Q: The target is an S-adenosyl-L-homocysteine hydrolase NAD binding domain-containing protein.

Target sequence: MAASKPAFKVADIGLAEFGRKEIIIAENEMPGLMAMREKYGPSKPLKGARIAGCLHMTIQTAVLIETLVELGAEVQWSSCNIFSTQDHAAAAIAAAGVPVYAWKGETDEEYEWCIEQVS

Starting minibinder: EEEEEEEEKLKNEIKQLNILKKILGALKEFKDDIDITIAPDDDDPDEIVITFRKGDQELRVTFPN

Modelled complex:
């Protein structure tokens, strides 16, 4: 019997505070996504949606993830590339309570394991 | 160099806005309780595939990465 999956897996959860500061900067550079939060956030149009994403786990993706959550979605994420993850972005998202399985420098086996967690 | 970095950030936001708009548009048709997968196309990593599943129904939308 396989063990249950962990709530998240990132390189270093201690990077969460740094990642959070970088996300806040990125929000100021992504006015379109922030406008969507303001317009649609109160109505929670994504309530009941369960989203599994497999795209580069970067600071910009983190802004997208948190936009989806603000609109009411349940979100889980893994990276689509073993080298593209920004570990501080992954840490900040994990600290915010979103299941994320991604770190920079995954082996091919680890990469597949991460994708399986959000499948 | 600075101009190229700003252009790349704009391209990234436009791409992510398109993802969000596709999801919002699809939910008008599918109501609540939908499973959504966002990933590169298995056959073409330059394309993003969004798959919407509810029960036995499935809709796939593909667009450039």
């Amino acid at each position: 019997m396989a063990a249950s999956k962990p709530a998240f897996k990132v390189a270093d959860i201690g990077l969460a505070e740094f990642g959070r500061k970088e996300i806040i900067i990125a929000e100021n550079e992504m006015p379109g996504l922030m406008a969507m939060r303001e317009k649609y956030g109160p109505s929670k149009p994504l309530k009941g949606a369960r989203i599994a994403g497999c795209l580069h786990m970067t600071i910009q993706t983190a802004v997208l993830i948190e936009t989806l959550v603000e609109l009411g979605a349940e979100v889980q994420w893994s990276s689509c590339n073993i080298f593209s993850t920004q570990d501080h972005a992954a840490a900040a998202i994990a600290a915010a309570g979103v299941p994320v399985y991604a770190w920079k420098g995954e082996t091919d086996e680890e990469y597949e394991w991460c994708i399986e967690q959000v499948s | 160099e600075e101009e190229e970095e700003e252009e790349e950030k704009l391209k990234n936001e436009i791409k992510q806005l398109n993802i969000l708009k596709k999801i919002l548009g699809a939910l008008k048709e599918f109501k609540d309780d939908i499973d959504i997968t966002i990933a590169p196309d298995d056959d073409d990593p330059d394309e993003i595939v969004i798959t919407f599943r509810k029960g036995d129904q499935e809709l796939r939308v593909t667009f450039p990465n």

A: All structures and effects that follow are computed predictions, not measurements.

Q: What do the binder mutations Q16->S, L20->F and I48->V do to the predicted strength of the complex?

A: Nothing notable, so the starting design remains the parent sequence. On the binder's helix, F20 spreads across target L33, M36, L64, T67, L68 and L71, where leucine reached only M36 and L71. But S16 lacks glutamine's hydrogen bond to the target Q60 backbone, V48 no longer reaches target L55, and binder I23 and L24 leave target L46. Gains and losses may cancel.

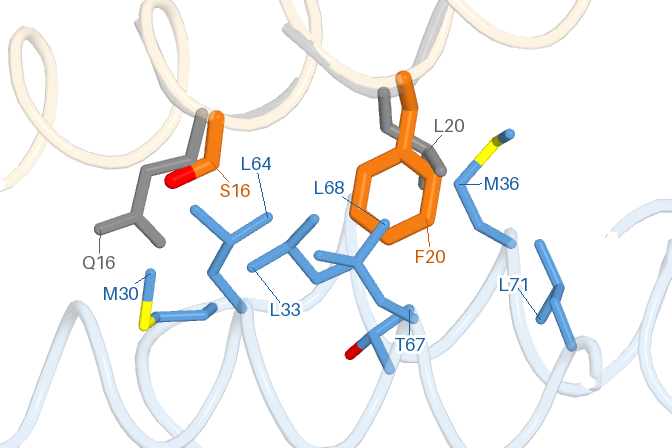
L20->F and Q16->S near target L33, M36 and L64, with old side chains gray, new ones orange and target residues blue. Each close-up shows one of several predicted models, with close polar atoms joined by dashes; the text goes by what most predictions agree on, which may be fewer bonds.

Q: Would a variant with L24->M, D35->E, I36->L and I48->V be expected to lose grip on the target?

A: Yes, badly, and it has no reliable modelled placement. In the parent, L24 rests against target Y40, P45 and L46, while on the first strand D35 pairs with target R50 and I36 meets target I51. Leucine favors strands less than isoleucine does, which may matter, but no single mutation can be blamed.

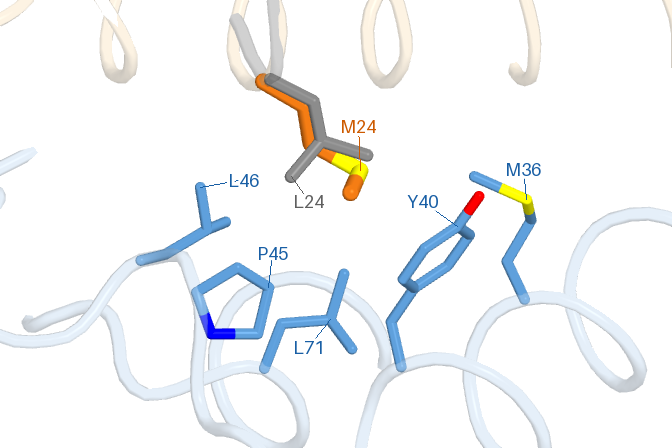
L24->M near target Y40, P45 and L46.

Q: What happens to predicted affinity when I34->V is introduced?

A: It rises, and this variant becomes the parent sequence. Like isoleucine, V34 lies against target A49 and makes backbone hydrogen bonds with target G48 and R50. Valine keeps the strand-friendly branching with less bulk, but the unchanged contacts don't explain the gain.

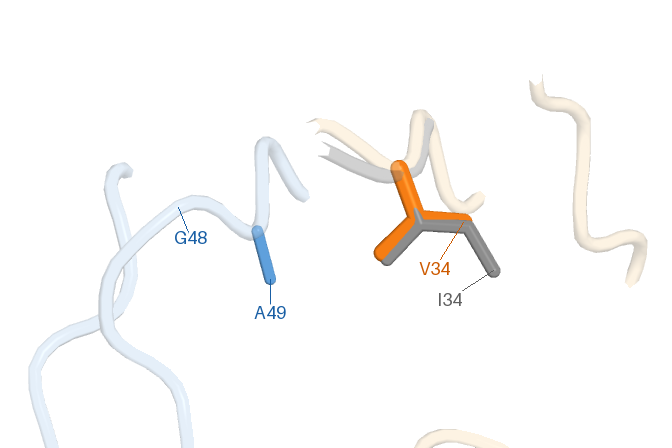
I34->V beside target G48 and A49.

Q: How do K9->E, L10->I, K21->V and D32->G affect the complex?

A: They are predicted to strengthen it, and all are carried forward. E9 sits against target E29, which lysine only grazed, although their like charges should repel. Positions 10 and 21 make no lasting target contact before or after, and loop residue 32 gives up a faint touch on target K47 and G48. Binder Q16 gains target M30 and binder I38 gains target W77, while Q16 and D33 lose hydrogen bonds. The source of the benefit is unclear.

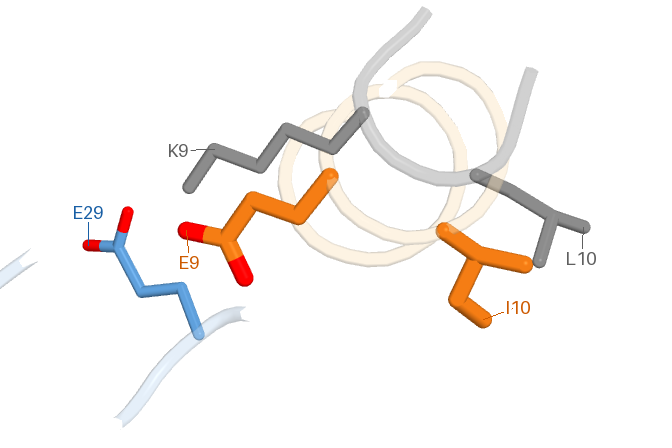
K9->E and L10->I, shown with target E29.

Q: Would E6->R, Q16->M and L20->I loosen the modelled grip?

A: No, it tightens, giving a new parent sequence. R6 hydrogen-bonds to the target E29 backbone, where glutamate had no stable contact. M16 keeps target Q60 and L64 and trades M30 for L33 and T61; its flexible, nonpolar chain plausibly suits this leucine-rich patch. I20 keeps target M36 and exchanges L33 and L71 for L64. The credit belongs to the set.

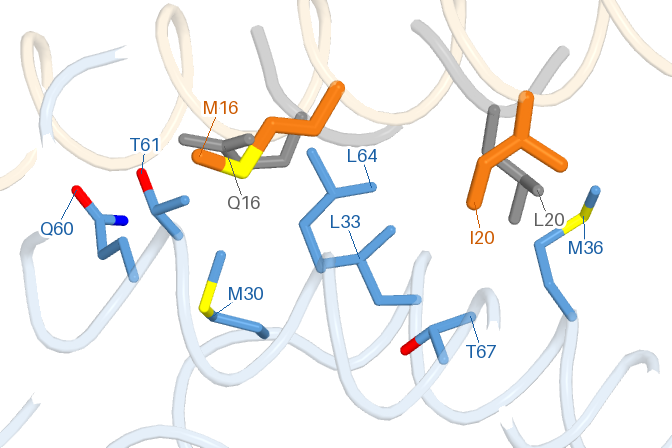
Q16->M and L20->I among target L33, M36, Q60, T61 and L64.

Q: What happens to computed affinity with I19->L, I20->M, T37->Y and I38->Q?

A: It falls steeply, with no dependable bound structure. The parent's I19 and T37 only brush the target, whereas I20 meets target M36 and L64, and I38 meets target I51 and L55. A polar glutamine against those last nonpolar residues is a plausible cause, though the trial doesn't isolate it.

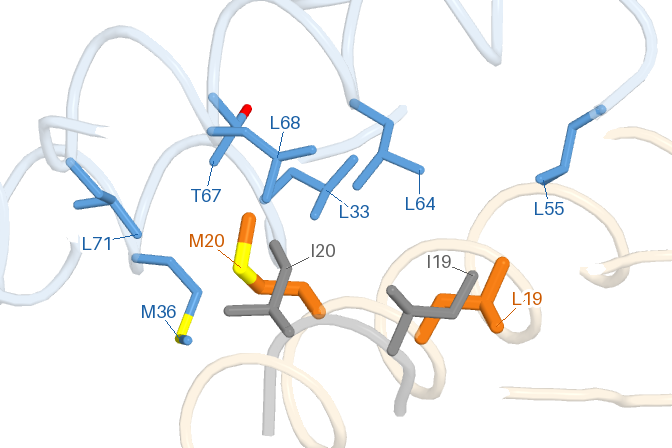
I20->M and I19->L near target M36, L55 and L64.

Q: What do E1->Q, A26->E and I48->V do to the predicted strength of the complex?

A: They weaken it. None of these positions holds the target in either design, yet the binder shifts. Its I10 finds target Q60 and its E13 finds target T58, while its R6 and N12 lose hydrogen bonds to target E29 and Q60. The effect seems indirect, and the contacts don't reveal its origin.

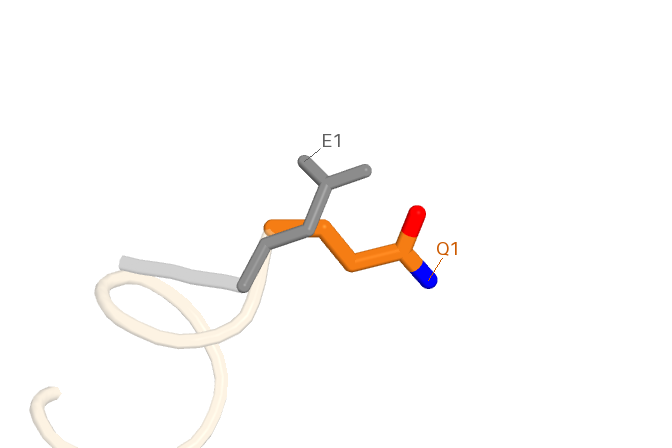
E1->Q, with the parent laid onto the variant's position and no target residue near enough to draw.

Q: Would the D35->P variant be expected to lose grip?

A: Yes. The aspartate's salt bridge to target R50 dwindles to a glancing touch, and target A49 switches from binder V34 to I36. Losing the charge pair probably costs something, and proline, which lacks a backbone NH, may also strain the strand.

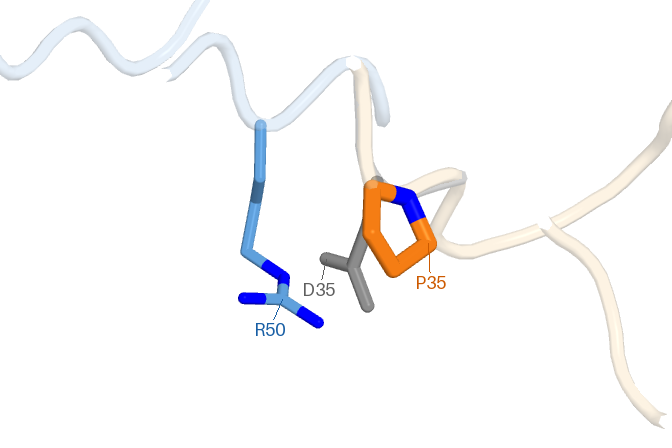
D35->P beside target R50.

Q: Where does predicted affinity go with D35->Y, I36->Y and P40->F?

A: Far down, and the binder sits differently. The R50 salt bridge disappears, as do position 36's backbone bonds to target R50 and A52, its contact with target I51, and P40's hold on target L55 and C80. None of the new rings settles on the target, suggesting that together they are too bulky for this strand pairing.

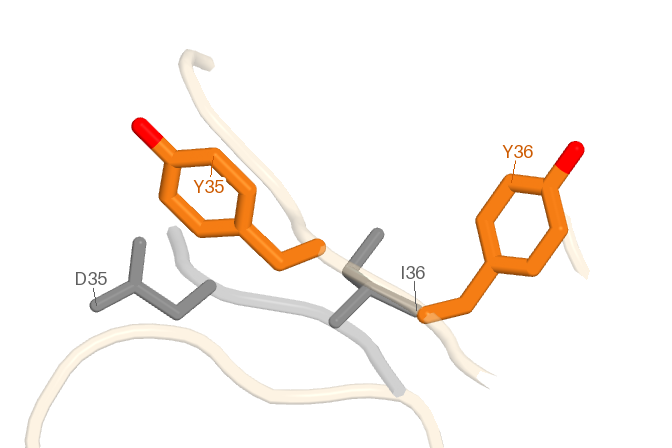
I36->Y and D35->Y, with the parent laid onto the variant's position and no target residue near enough to draw.

Q: What does I38->F alone do to the complex?

A: It greatly weakens it in the prediction. F38 keeps the contacts with target I51 and L55 and the backbone bonds to A52 and C54, and even adds G53 and W77. Binder A39 gains target C54, but binder P40 comes off target L55. The ring may crowd a site better fitted by isoleucine, so touching more residues need not help.

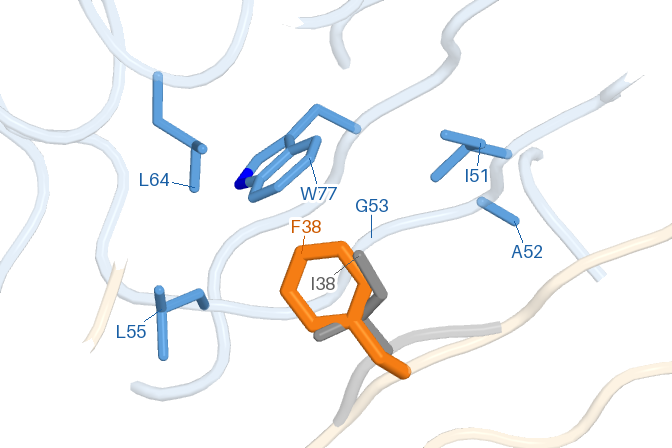
I38->F among target I51, G53, L55 and W77.

Q: Would E9->H, I23->V, L24->A and D33->P cost any modelled grip?

A: No, it stays about the same, and the parent is kept. H9 leans on target Q60 and removes the like-charge pairing with E29. Position 23 remains marginal, A24 loses most of leucine's contact with target P45 and L46, and P33 gives up a salt bridge to target R50. Relief at position 9 may offset these losses.

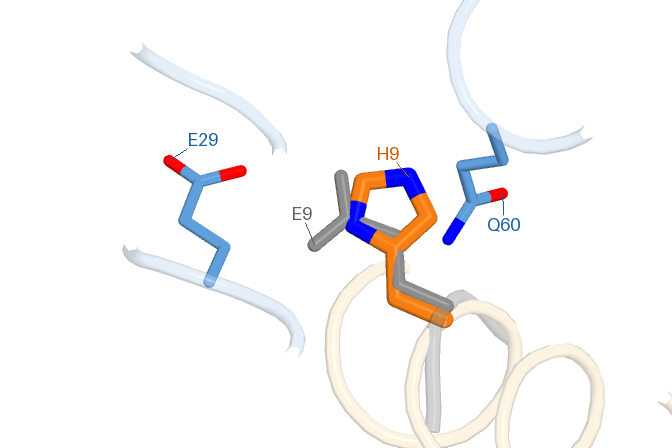
E9->H near target E29 and Q60.

Q: What happens to predicted affinity with D33->L?

A: It falls. In this binder loop, a salt bridge to target R50 gives way to nonpolar contact with G48 and R50, and binder R6 and N12 lose contacts too. Aspartate probably suits the arginine better, but the previous trial lost the same bridge without a net cost, so it doesn't look indispensable.

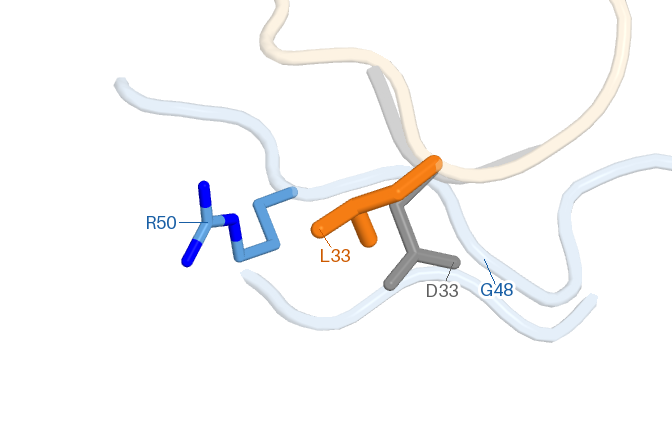
D33->L beside target G48 and R50.

Q: How do E9->Y, E13->S and L27->Y change the computed strength of the complex?

A: Hardly at all, so they aren't adopted. Y9 replaces the repulsion from target E29 with a hydrogen bond. Y27 extends leucine's contact with target L46 to P45 and A49, and bonds to the K47 and A49 backbone. S13 keeps target M30 but loses glutamate's bonds to the G32 and L33 backbone, perhaps cancelling those gains.

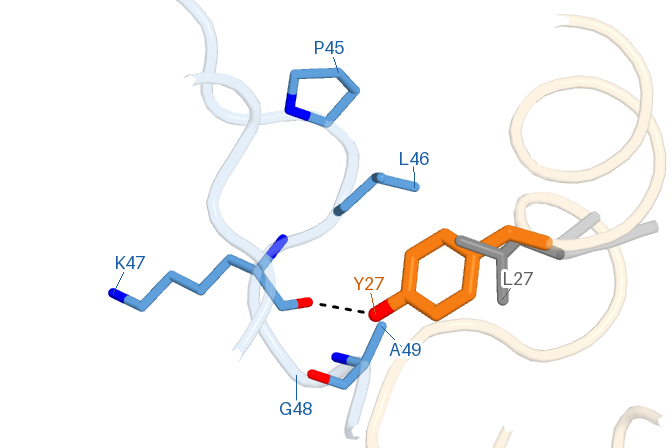
L27->Y beside target P45, L46, K47 and A49.

Q: Would M16->L, I23->V and A39->V be expected to loosen the grip?

A: Yes. L16 retains target Q60 and L64 but misses L33 and T61, which methionine reaches. V23 and V39 sit more firmly on target L46 and C54, respectively. The shorter reach at position 16 is a reasonable suspect, though it isn't tested alone.

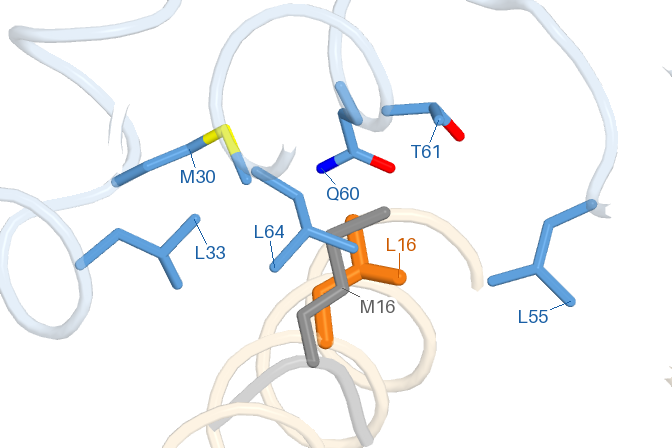
M16->L near target L33, Q60, T61 and L64.

Q: What happens to predicted affinity with L17->G, L27->R and D35->S?

A: It drops sharply, leaving no trustworthy placement. The parent's L17 covers target G32, L33 and M36, and glycine both removes that side chain and tends to destabilize helices. Arginine puts a charge where L27 met target L46, and serine cannot form D35's salt bridge. Any of these could contribute.

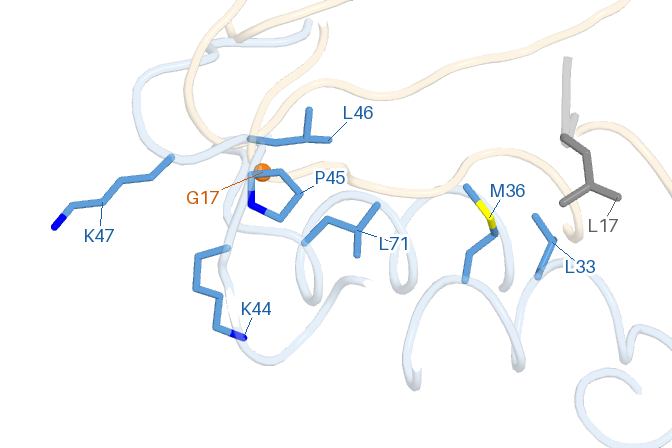
L17->G near target L33 and M36, with the variant laid onto the parent's position.

Q: What do E9->L, E13->Q and P40->V do to the modelled strength of the complex?

A: Nothing notable, so the parent stands. L9 rests on target E29 and Q60 without repulsion. Q13 keeps target M30 and the bond to the G32 backbone, but touches L33 without bonding. V40 only skims target L55 and C80, where proline sat snugly. These changes may balance out.

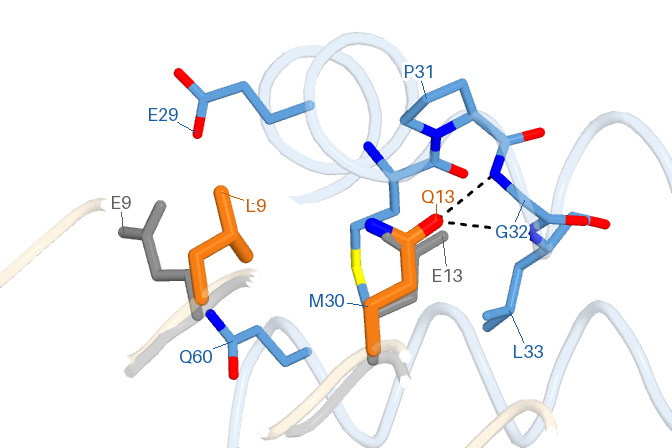
E13->Q and E9->L near target E29, M30, G32, L33 and Q60.

Q: Which design comes out best overall?

A: The one carrying E6->R, K9->E, L10->I, Q16->M, L20->I, K21->V, D32->G and I34->V. It is predicted to bind far better than the start, with a confidently modelled interface.

Final sequence: EEEEEREEEIKNEIKMLNIIVKILGALKEFKGDVDITIAPDDDDPDEIVITFRKGDQELRVTFPN

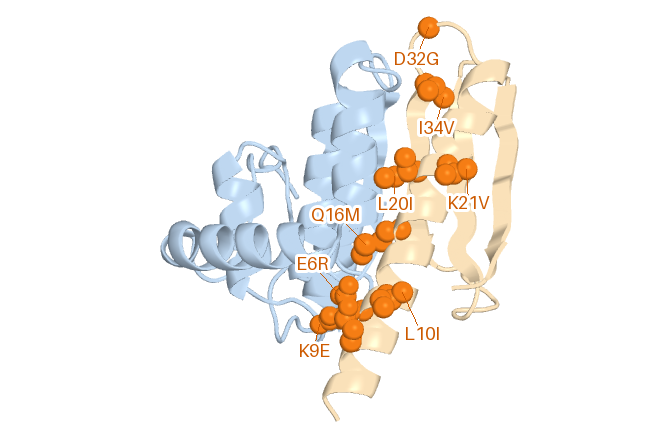
The final complex, with the target pale blue, the binder pale orange and side chains that differ from the start as orange spheres.

Q: What does this target want from a binder?

A: The predictions favor a strand whose backbone pairs with target G48, R50, A52 and C54. It carries compact, branched side chains, V34, I36 and I38, against target A49, I51 and L55, with D35 and nearby D33 facing target R50, and P40 on target L55 and C80.

Alongside, they favor a helix presenting nonpolar M16, L17 and I20 to target L33, M36 and L64, with L24 and L27 on target L46 and a hydrogen-bonding residue at 13. Position 9 appears tolerant, and binder R6's hydrogen bond is lost in several variants without a net penalty.

They disfavor phenylalanine at 38, proline at 35 and leucine at 33. On the weaker evidence of combined mutations, they also argue against crowding the strand with rings, putting a polar residue at 38 or removing the side chain at 17.